# Nanobody substitutions against an archaeal ACT domain

The target is an ACT domain-containing protein from Archaea, and the sequence used may cover only one domain of it. The site spans a β-strand, a neighbouring helix and nearby loops.

Target sequence: MTADSETKEIKITPVGLDEQRKPIKLRITMEDAPGSLAKIASTFGSLGISLMYGESVIIEKEKKAMWTVISPTPDISLDELEQKLKDEGDALNVEVVPL

Starting nanobody (VHH): EVQLQASGGGLVQAGGSLRLSCAASGRTYDSLLMAWFRQAPGKEREFVTAINLFGGGTSYTDSVKGRFTISRDNAKNTVYLEMNSLKPEDTAVYYCATSHRFLMGKPPPPELFDYWGQGTQVTVSS

Predicted structure:
């Protein structure tokens, strides 16, 4: 657990969620191009997932961007979520990372 | 690199209406949130309303609910603020702003926003 007093990068921790609904943090890499973010967002929408936090950054201009999101625990497995993000959202990579 | 141009301000009598526009140009496709803030003389900039650019969800500060409406035109990369039933207390410079982040559940603080327009003056006379 990284919620120790010396960790200054914890910005969002939803309070009151049970263990089945603990949020997950994902880093999603995509092409840095018009429409790329929208495809990723649409994939979450089709799965009925309401994201709790989102941040988009450019990793390499005109080539690679990354969206960091905090999601409620999905009803599908993380492998299935990753596959849909890649297949429907055109994600280049999907990582589950520590909160 | 987003440039924001706010326009549509002016002088209006109490009870009147104005429509503000915020046109965005540059790298707009990685913006997640667009908002209006306002600043009256001698006061701090305060949140008015925001729209989530990918889900369309909106939020409003309490004092403008039912009177102000935020909307967007994706084809023009433009966000609008329809202001009705204007009061002298609404007098302020109105700023639009964008962020590469969003956070559900509370009004976003000004520090969340990366780019700001120059503002447009709204003056409501009694």
């Amino acid at each position: 657990m990284t919620a120790d007093s010396e960790t200054k990068e914890i910005k969002i921790t939803p309070v009151g969620l049970d263990e089945q609904r603990k949020p997950i943090k994902l880093r999603i890499t995509m092409e840095d191009a018009p429409g790329s973010l929208a495809k990723i967002a649409s994939t979450f929408g089709s799965l009925g997932i309401s994201l709790m936090y989102g941040e988009s950054v450019i990793i390499e201009k005109e080539k690679k961007a990354m969206w960091t999101v905090i999601s409620p625990t999905p009803d599908i497995s993380l492998d299935e979520l990753e596959q849909k993000l890649k297949d429907e959202g055109d994600a280049l990579n999907v990582e589950v990372v520590p909160l | 690199e987003v440039q924001l141009q706010a326009s549509g301000g002016g002088l209006v009598q109490a009870g009147g209406s104005l429509r503000l526009s915020c046109a965005a140009s540059g790298r707009t496709y990685d913006s997640l949130l667009m908002a209006w803030f306002r600043q009256a003389p001698g006061k701090e900039r305060e949140f008015v309303t925001a729209i989530n650019l990918f889900g369309g969800g909106t939020s409003y500060t309490d004092s403008v609910k039912g009177r102000f409406t935020i909307s967007r035109d994706n084809a023009k990369n433009t966000v609008y603020l329809e202001m009705n039933s204007l009061k002298p207390e609404d007098t302020a410079v109105y700023y639009c702003a964008t962020s590469h982040r969003f956070l559900m559940g509370k009004p976003p603080p000004p520090e969340l926003f990366d780019y700001w327009g120059q503002g447009t003056q709204v003056t409501v006379s009694s």

All structures and binding effects here are computed predictions, not experimental measurements. Numbering runs sequentially along each chain rather than by an antibody scheme. Substitutions are always in the binder, and each variant is built on and compared with the template, the best design up to that point.

## L32->W

L32 in CDR1 rests against target L37, G54, E55 and W67. Predicted affinity after L32->W is about that of the template, which stays in place. The tryptophan keeps target L37 and W67 and reaches A41, but leaves G54 and E55, while binder L103 loses target I12. The gains and losses may cancel.

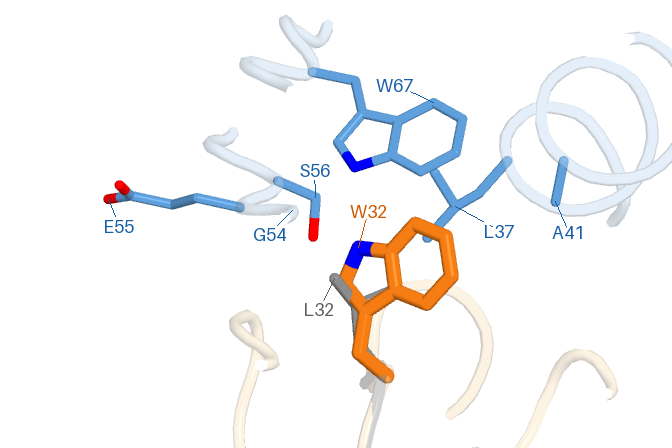
L32->W near target L37, A41 and W67, with the old side chain in gray, the new one in orange and target residues in blue. Dashes in these pictures mark polar contacts in a single prediction; the discussion ignores those that don't recur across predictions.

## R27->S/F54->D/F102->A

R27 in CDR1 forms a salt bridge with target D32 and touches I58 and K61. F54 in CDR2 meets target A41. F102 in CDR3 lies on target L51, Y53 and G54, with a backbone hydrogen bond to G54. Predicted binding is far worse than the template's. No reliable pose emerges, and the lost charge pair and aromatic packing could each contribute.

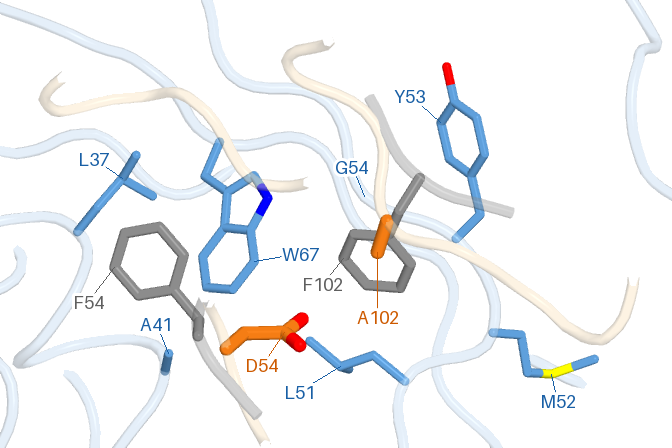
F102->A and F54->D, laid onto the template's pose, near target A41, L51, Y53 and G54.

## L32->H/E111->S

L32 sits between the target's helix and strand, while E111 in CDR3 has no lasting target contact. Predicted affinity declines from the template. The binder's placement is uncertain, and the effects of the two substitutions cannot be separated.

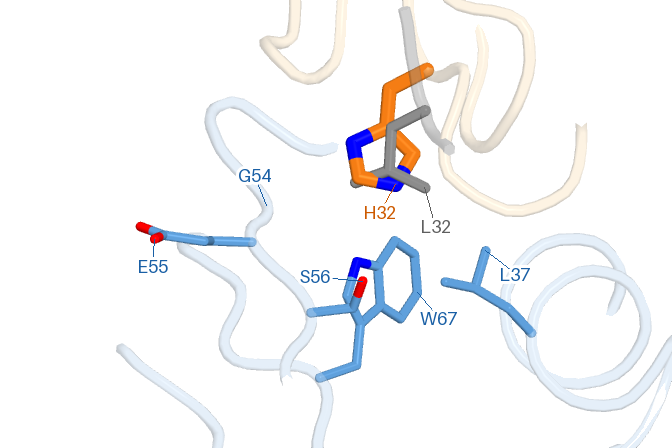
L32->H near target L37, G54, E55 and W67.

## R27->K/R101->P

R27 pairs with target D32, and R101 in CDR3 lies against target E55. With R27->K/R101->P, the binder is predicted to grip worse, and its pose is unresolved. Lysine keeps the charge at 27, but proline removes the one at 101 and may distort the backbone that pairs with the target strand.

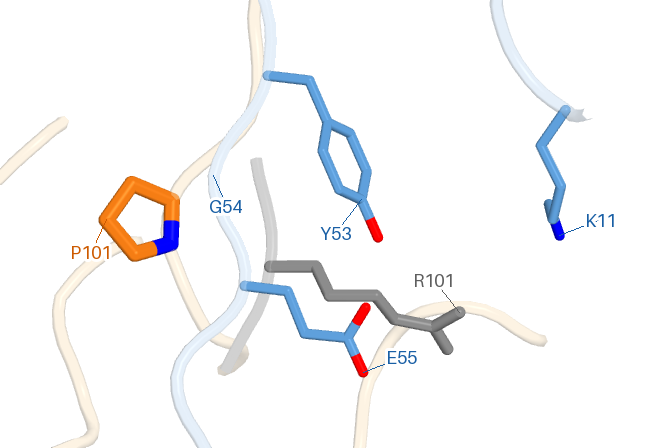
R101->P, laid onto the template's pose, near target Y53, G54 and E55.

## R101->F

Here R101, the neighbour of target E55, changes alone. The modelled complex is less stable and has no dependable geometry. A long, positive side chain probably suits the acidic E55 better than an uncharged ring does.

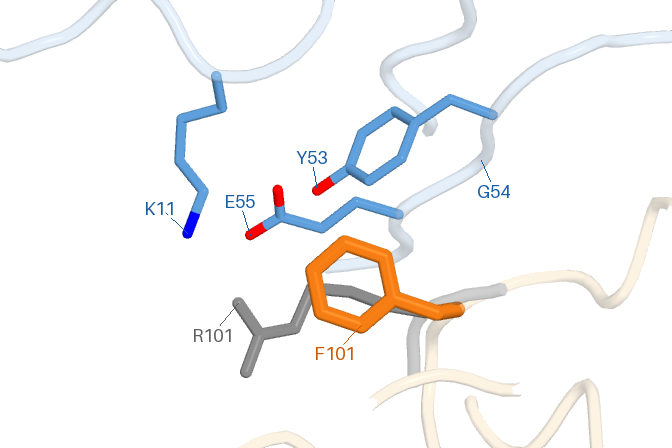
R101->F, laid onto the template's pose, near target Y53 and E55.

## F102->N

F102 covers target L51, Y53 and G54. Predicted affinity falls sharply after F102->N, and no clear pose is found. Asparagine could still make the backbone hydrogen bond, so the likely loss is the ring, which can lie flat where the target's glycine leaves room.

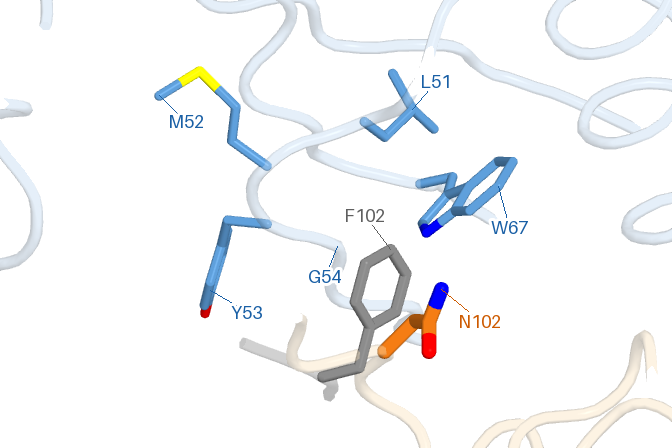
F102->N, laid onto the template's pose, near target L51, Y53 and G54.

## H100->K/F102->L/L103->R

In CDR3, H100 touches target E55 and bonds backbone to backbone with S56, F102 covers target G54, and L103 meets target I12. Predicted binding is worse than the template's, with the placement in doubt. Leucine may replace the flat ring poorly, or the added charges may fit badly.

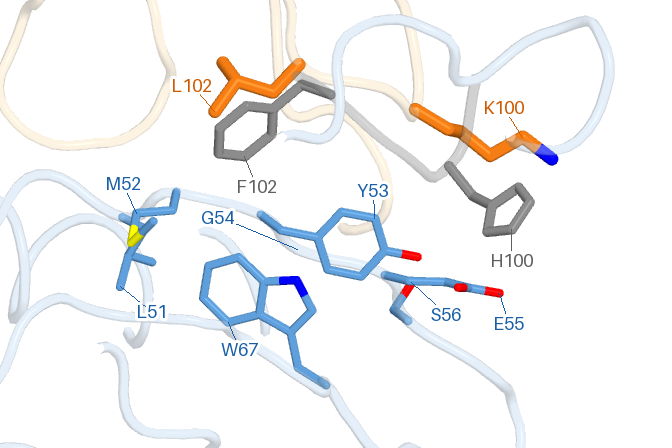
F102->L and H100->K near target Y53, G54, E55 and S56.

## F102->R

F102, on the patch around target L51 and Y53, again changes alone. Predicted affinity shows a steep decline, and the pose cannot be trusted. As with asparagine, a polar group seems unsuited to this patch, even on a large side chain.

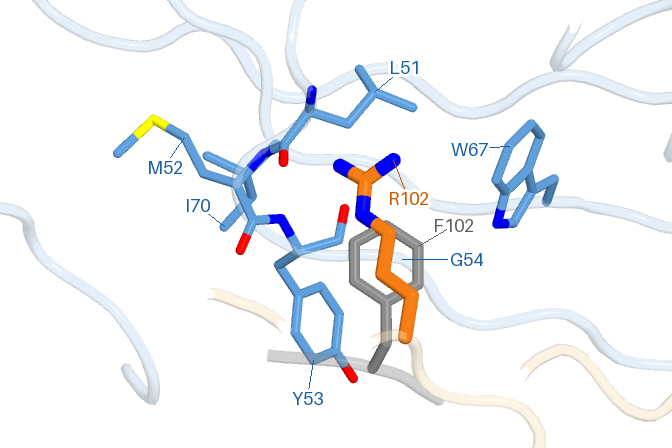
F102->R, laid onto the template's pose, near target L51, Y53 and G54.

## R27->G/Y29->D/L32->H

In CDR1, R27 and Y29 both contact target D32, and L32 touches target L37 and W67. This binder is predicted to grip worse and finds no settled position. Removing a positive charge and adding a negative one beside target D32 is a plausible cause, though nothing isolates it.

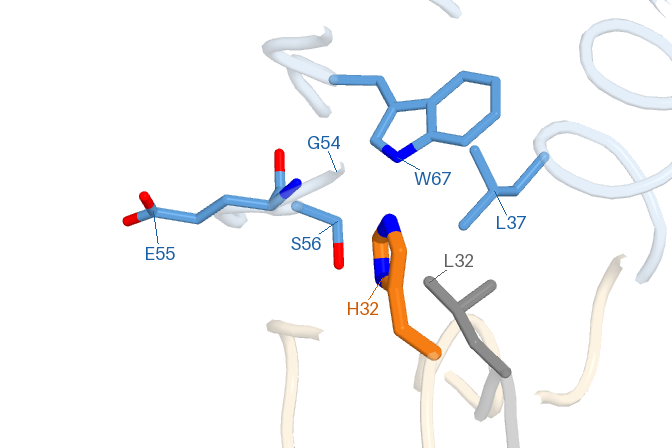
L32->H near target L37, S56 and W67.

## Y29->I/H100->N/M104->Y

Y29 leans on target D32, and H100 pairs with the backbone of target S56. M104 in CDR3 touches target M52 and hydrogen-bonds to its backbone. The complex is predicted to be less stable. Without a credible pose, the cause cannot be assigned to any one substitution.

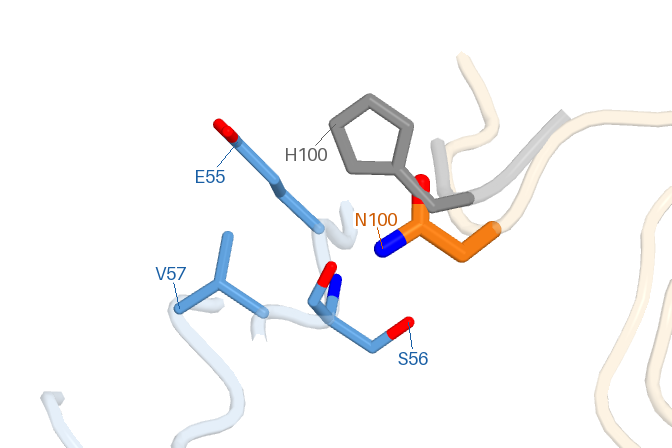
H100->N, laid onto the template's pose, near target E55 and S56.

## R101->L/M104->R

R101 lies on target E55, and M104 on target M52. Predicted affinity drops steeply relative to the template, and the pose is uncertain. A nonpolar residue beside E55 probably hurts, as phenylalanine does, and arginine at 104 may add to the cost.

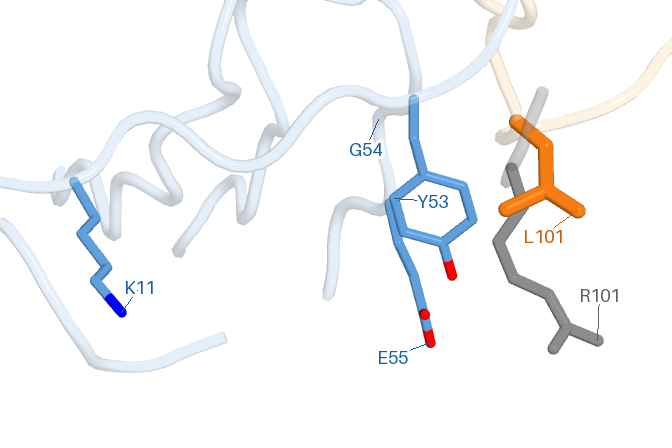
R101->L near target Y53, G54 and E55.

## L32->H/R101->F

L32 contacts both helix and strand of the target, and R101 contacts target E55. Predicted binding is worse than the template's, again without a firm pose. R101->F produces a decline by itself, so this says little about the histidine.

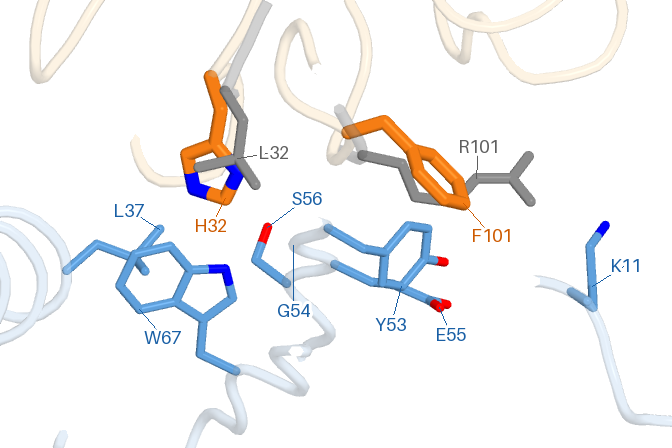
L32->H and R101->F, laid onto the template's pose, near target L37, E55 and W67.

## L32->H/L103->I/K106->I

L32 touches target L37, G54, E55 and W67, and L103 touches target I12. K106 in CDR3 makes no steady contact. Predicted affinity improves, and this variant becomes the template.

H32 lies against target S56 and W67 and hydrogen-bonds to W67. I103 meets target Y53, I106 stays clear, and binder R27 no longer packs on target K61. The new hydrogen bond and the β-branched isoleucine beside the strand may both help. Since H32 also appears in weaker variants, its value seems to depend on the accompanying substitutions.

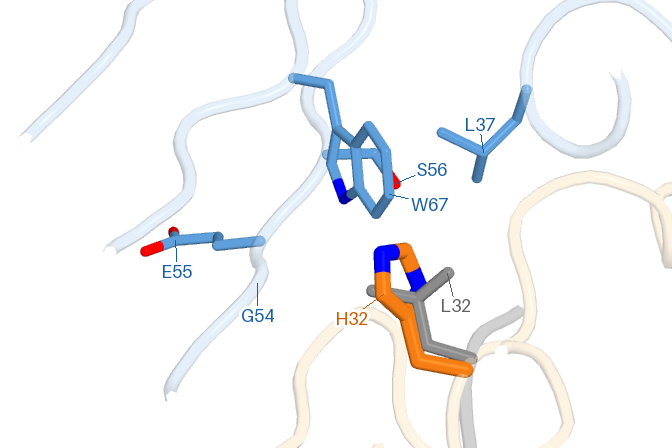
L32->H near target S56 and W67.

## S31->L/M104->E

S31 in CDR1 has no persistent target contact, while M104 pairs with target M52. With S31->L/M104->E, the binder is predicted to grip better, and both substitutions carry forward. E104 keeps the packing and backbone bond to M52, and L31 remains off the target. The contacts do not explain the gain, but they show that this pairing does not require methionine.

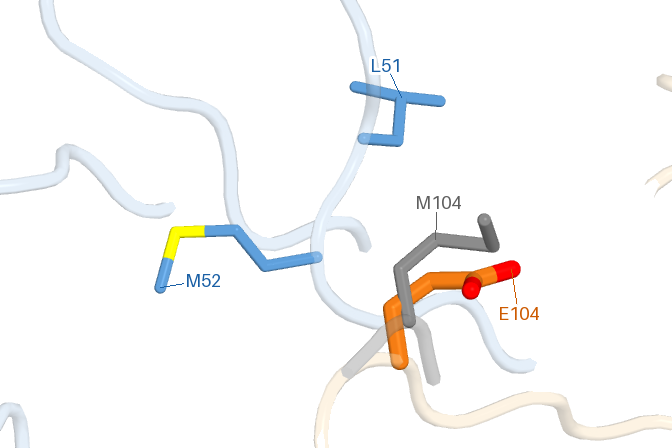
M104->E near target L51 and M52, with the old binder laid onto the new pose.

## R101->N/I103->F

R101 borders target E55, and I103 rests on target Y53. The predicted complex is much less stable, with no convincing pose. Losing the charge beside E55 fits the other results at 101, although a bulky ring at 103 could also crowd the interface.

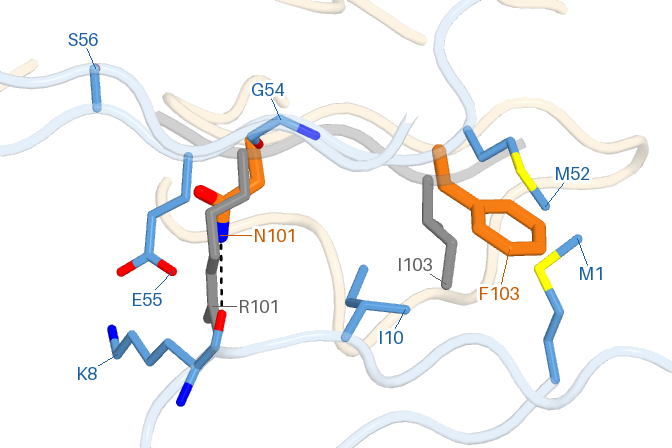
R101->N and I103->F near target I10, M52 and E55.

## Y29->W/L112->K

In the current template, Y29 hydrogen-bonds to target D32 and lies on A33 and P34. L112 in CDR3 has no steady contact. Predicted affinity decreases greatly.

W29 keeps the packing but loses the hydrogen bond, and K112 stays off the target. Binder H32 gains target G54 and E55, and R101 forms a salt bridge with E55, so added contacts do not guarantee a better design. The missing tyrosine hydroxyl may matter, or the lysine may unsettle CDR3.

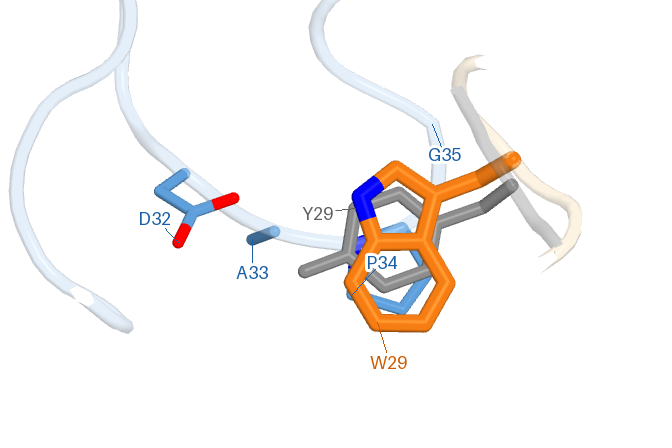
Y29->W near target D32, A33 and P34.

## F54->L

Binder F54 now rests on the target helix at L37, A38 and A41. Predicted binding after F54->L is better, making this the new template. Leucine keeps target L37 and A41, gives up A38 and reaches W67. Binder H32 gains target G54, while binder D30 loses its backbone hydrogen bond to target S56. The smaller, branched side chain probably fits better between the helix and W67.

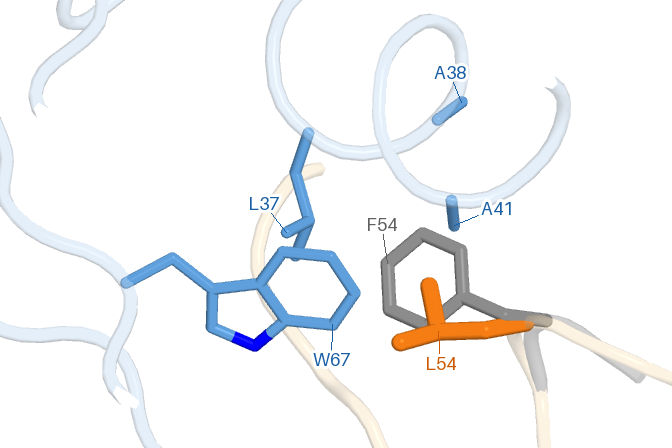
F54->L near target L37, A38, A41 and W67.

## G55->S/F113->M

Neither G55 in CDR2 nor F113 in CDR3 has a steady target contact. Predicted affinity improves on the template, and both substitutions are kept. The new residues also stay off the target, so contacts offer no explanation, though an effect on loop shape is possible.

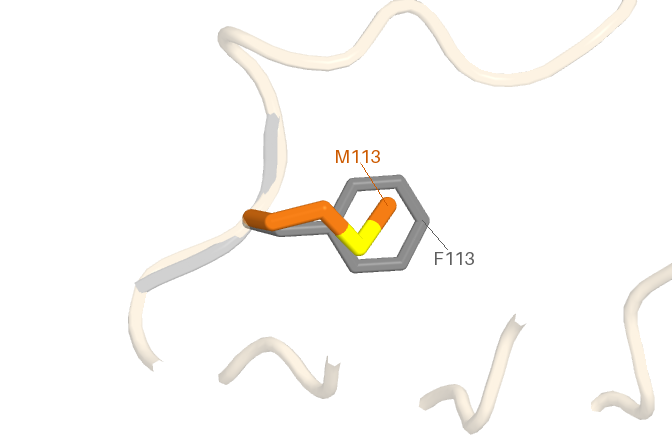
F113->M, with the old binder laid onto the new pose and no target residue close enough to draw.

## The resulting design and the target's preferences

The best design carries S31->L/L32->H/F54->L/G55->S/L103->I/M104->E/K106->I/F113->M. It is predicted to bind far better than the starting nanobody, with a confidently modelled interface.

Final sequence: EVQLQASGGGLVQAGGSLRLSCAASGRTYDLHLMAWFRQAPGKEREFVTAINLLSGGTSYTDSVKGRFTISRDNAKNTVYLEMNSLKPEDTAVYYCATSHRFIEGIPPPPELMDYWGQGTQVTVSS

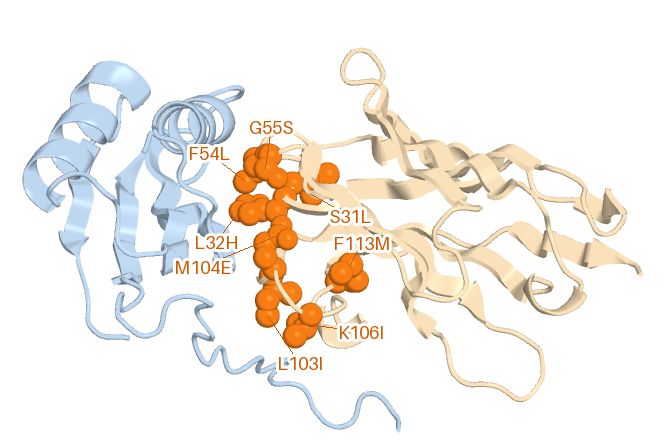
The whole final complex, with the target in pale blue, the binder in pale orange and side chains that differ from the start as orange spheres.

The predictions favor a CDR3 that runs along the target strand, with binder H100, F102 and E104 pairing through their backbones with target S56, G54 and M52. Single substitutions give the clearest support for an aromatic ring at binder 102, over target L51, Y53 and G54, and for arginine at 101, beside target E55. Binder I103 adds nonpolar contact with target I12 and Y53, and L112 with target I10.

At the target helix, leucine is favored over phenylalanine at binder 54, where it meets target L37, A41 and W67. The best design also has histidine at binder 32, hydrogen-bonded to W67, and keeps R27 and Y29 as partners for target D32. Support for these three is less direct, since it comes from combined substitutions.

The predictions argue against small or polar residues at binder 102 and against removing the charge at 101. They also suggest caution with changes that give up the salt bridge or hydrogen bond to target D32.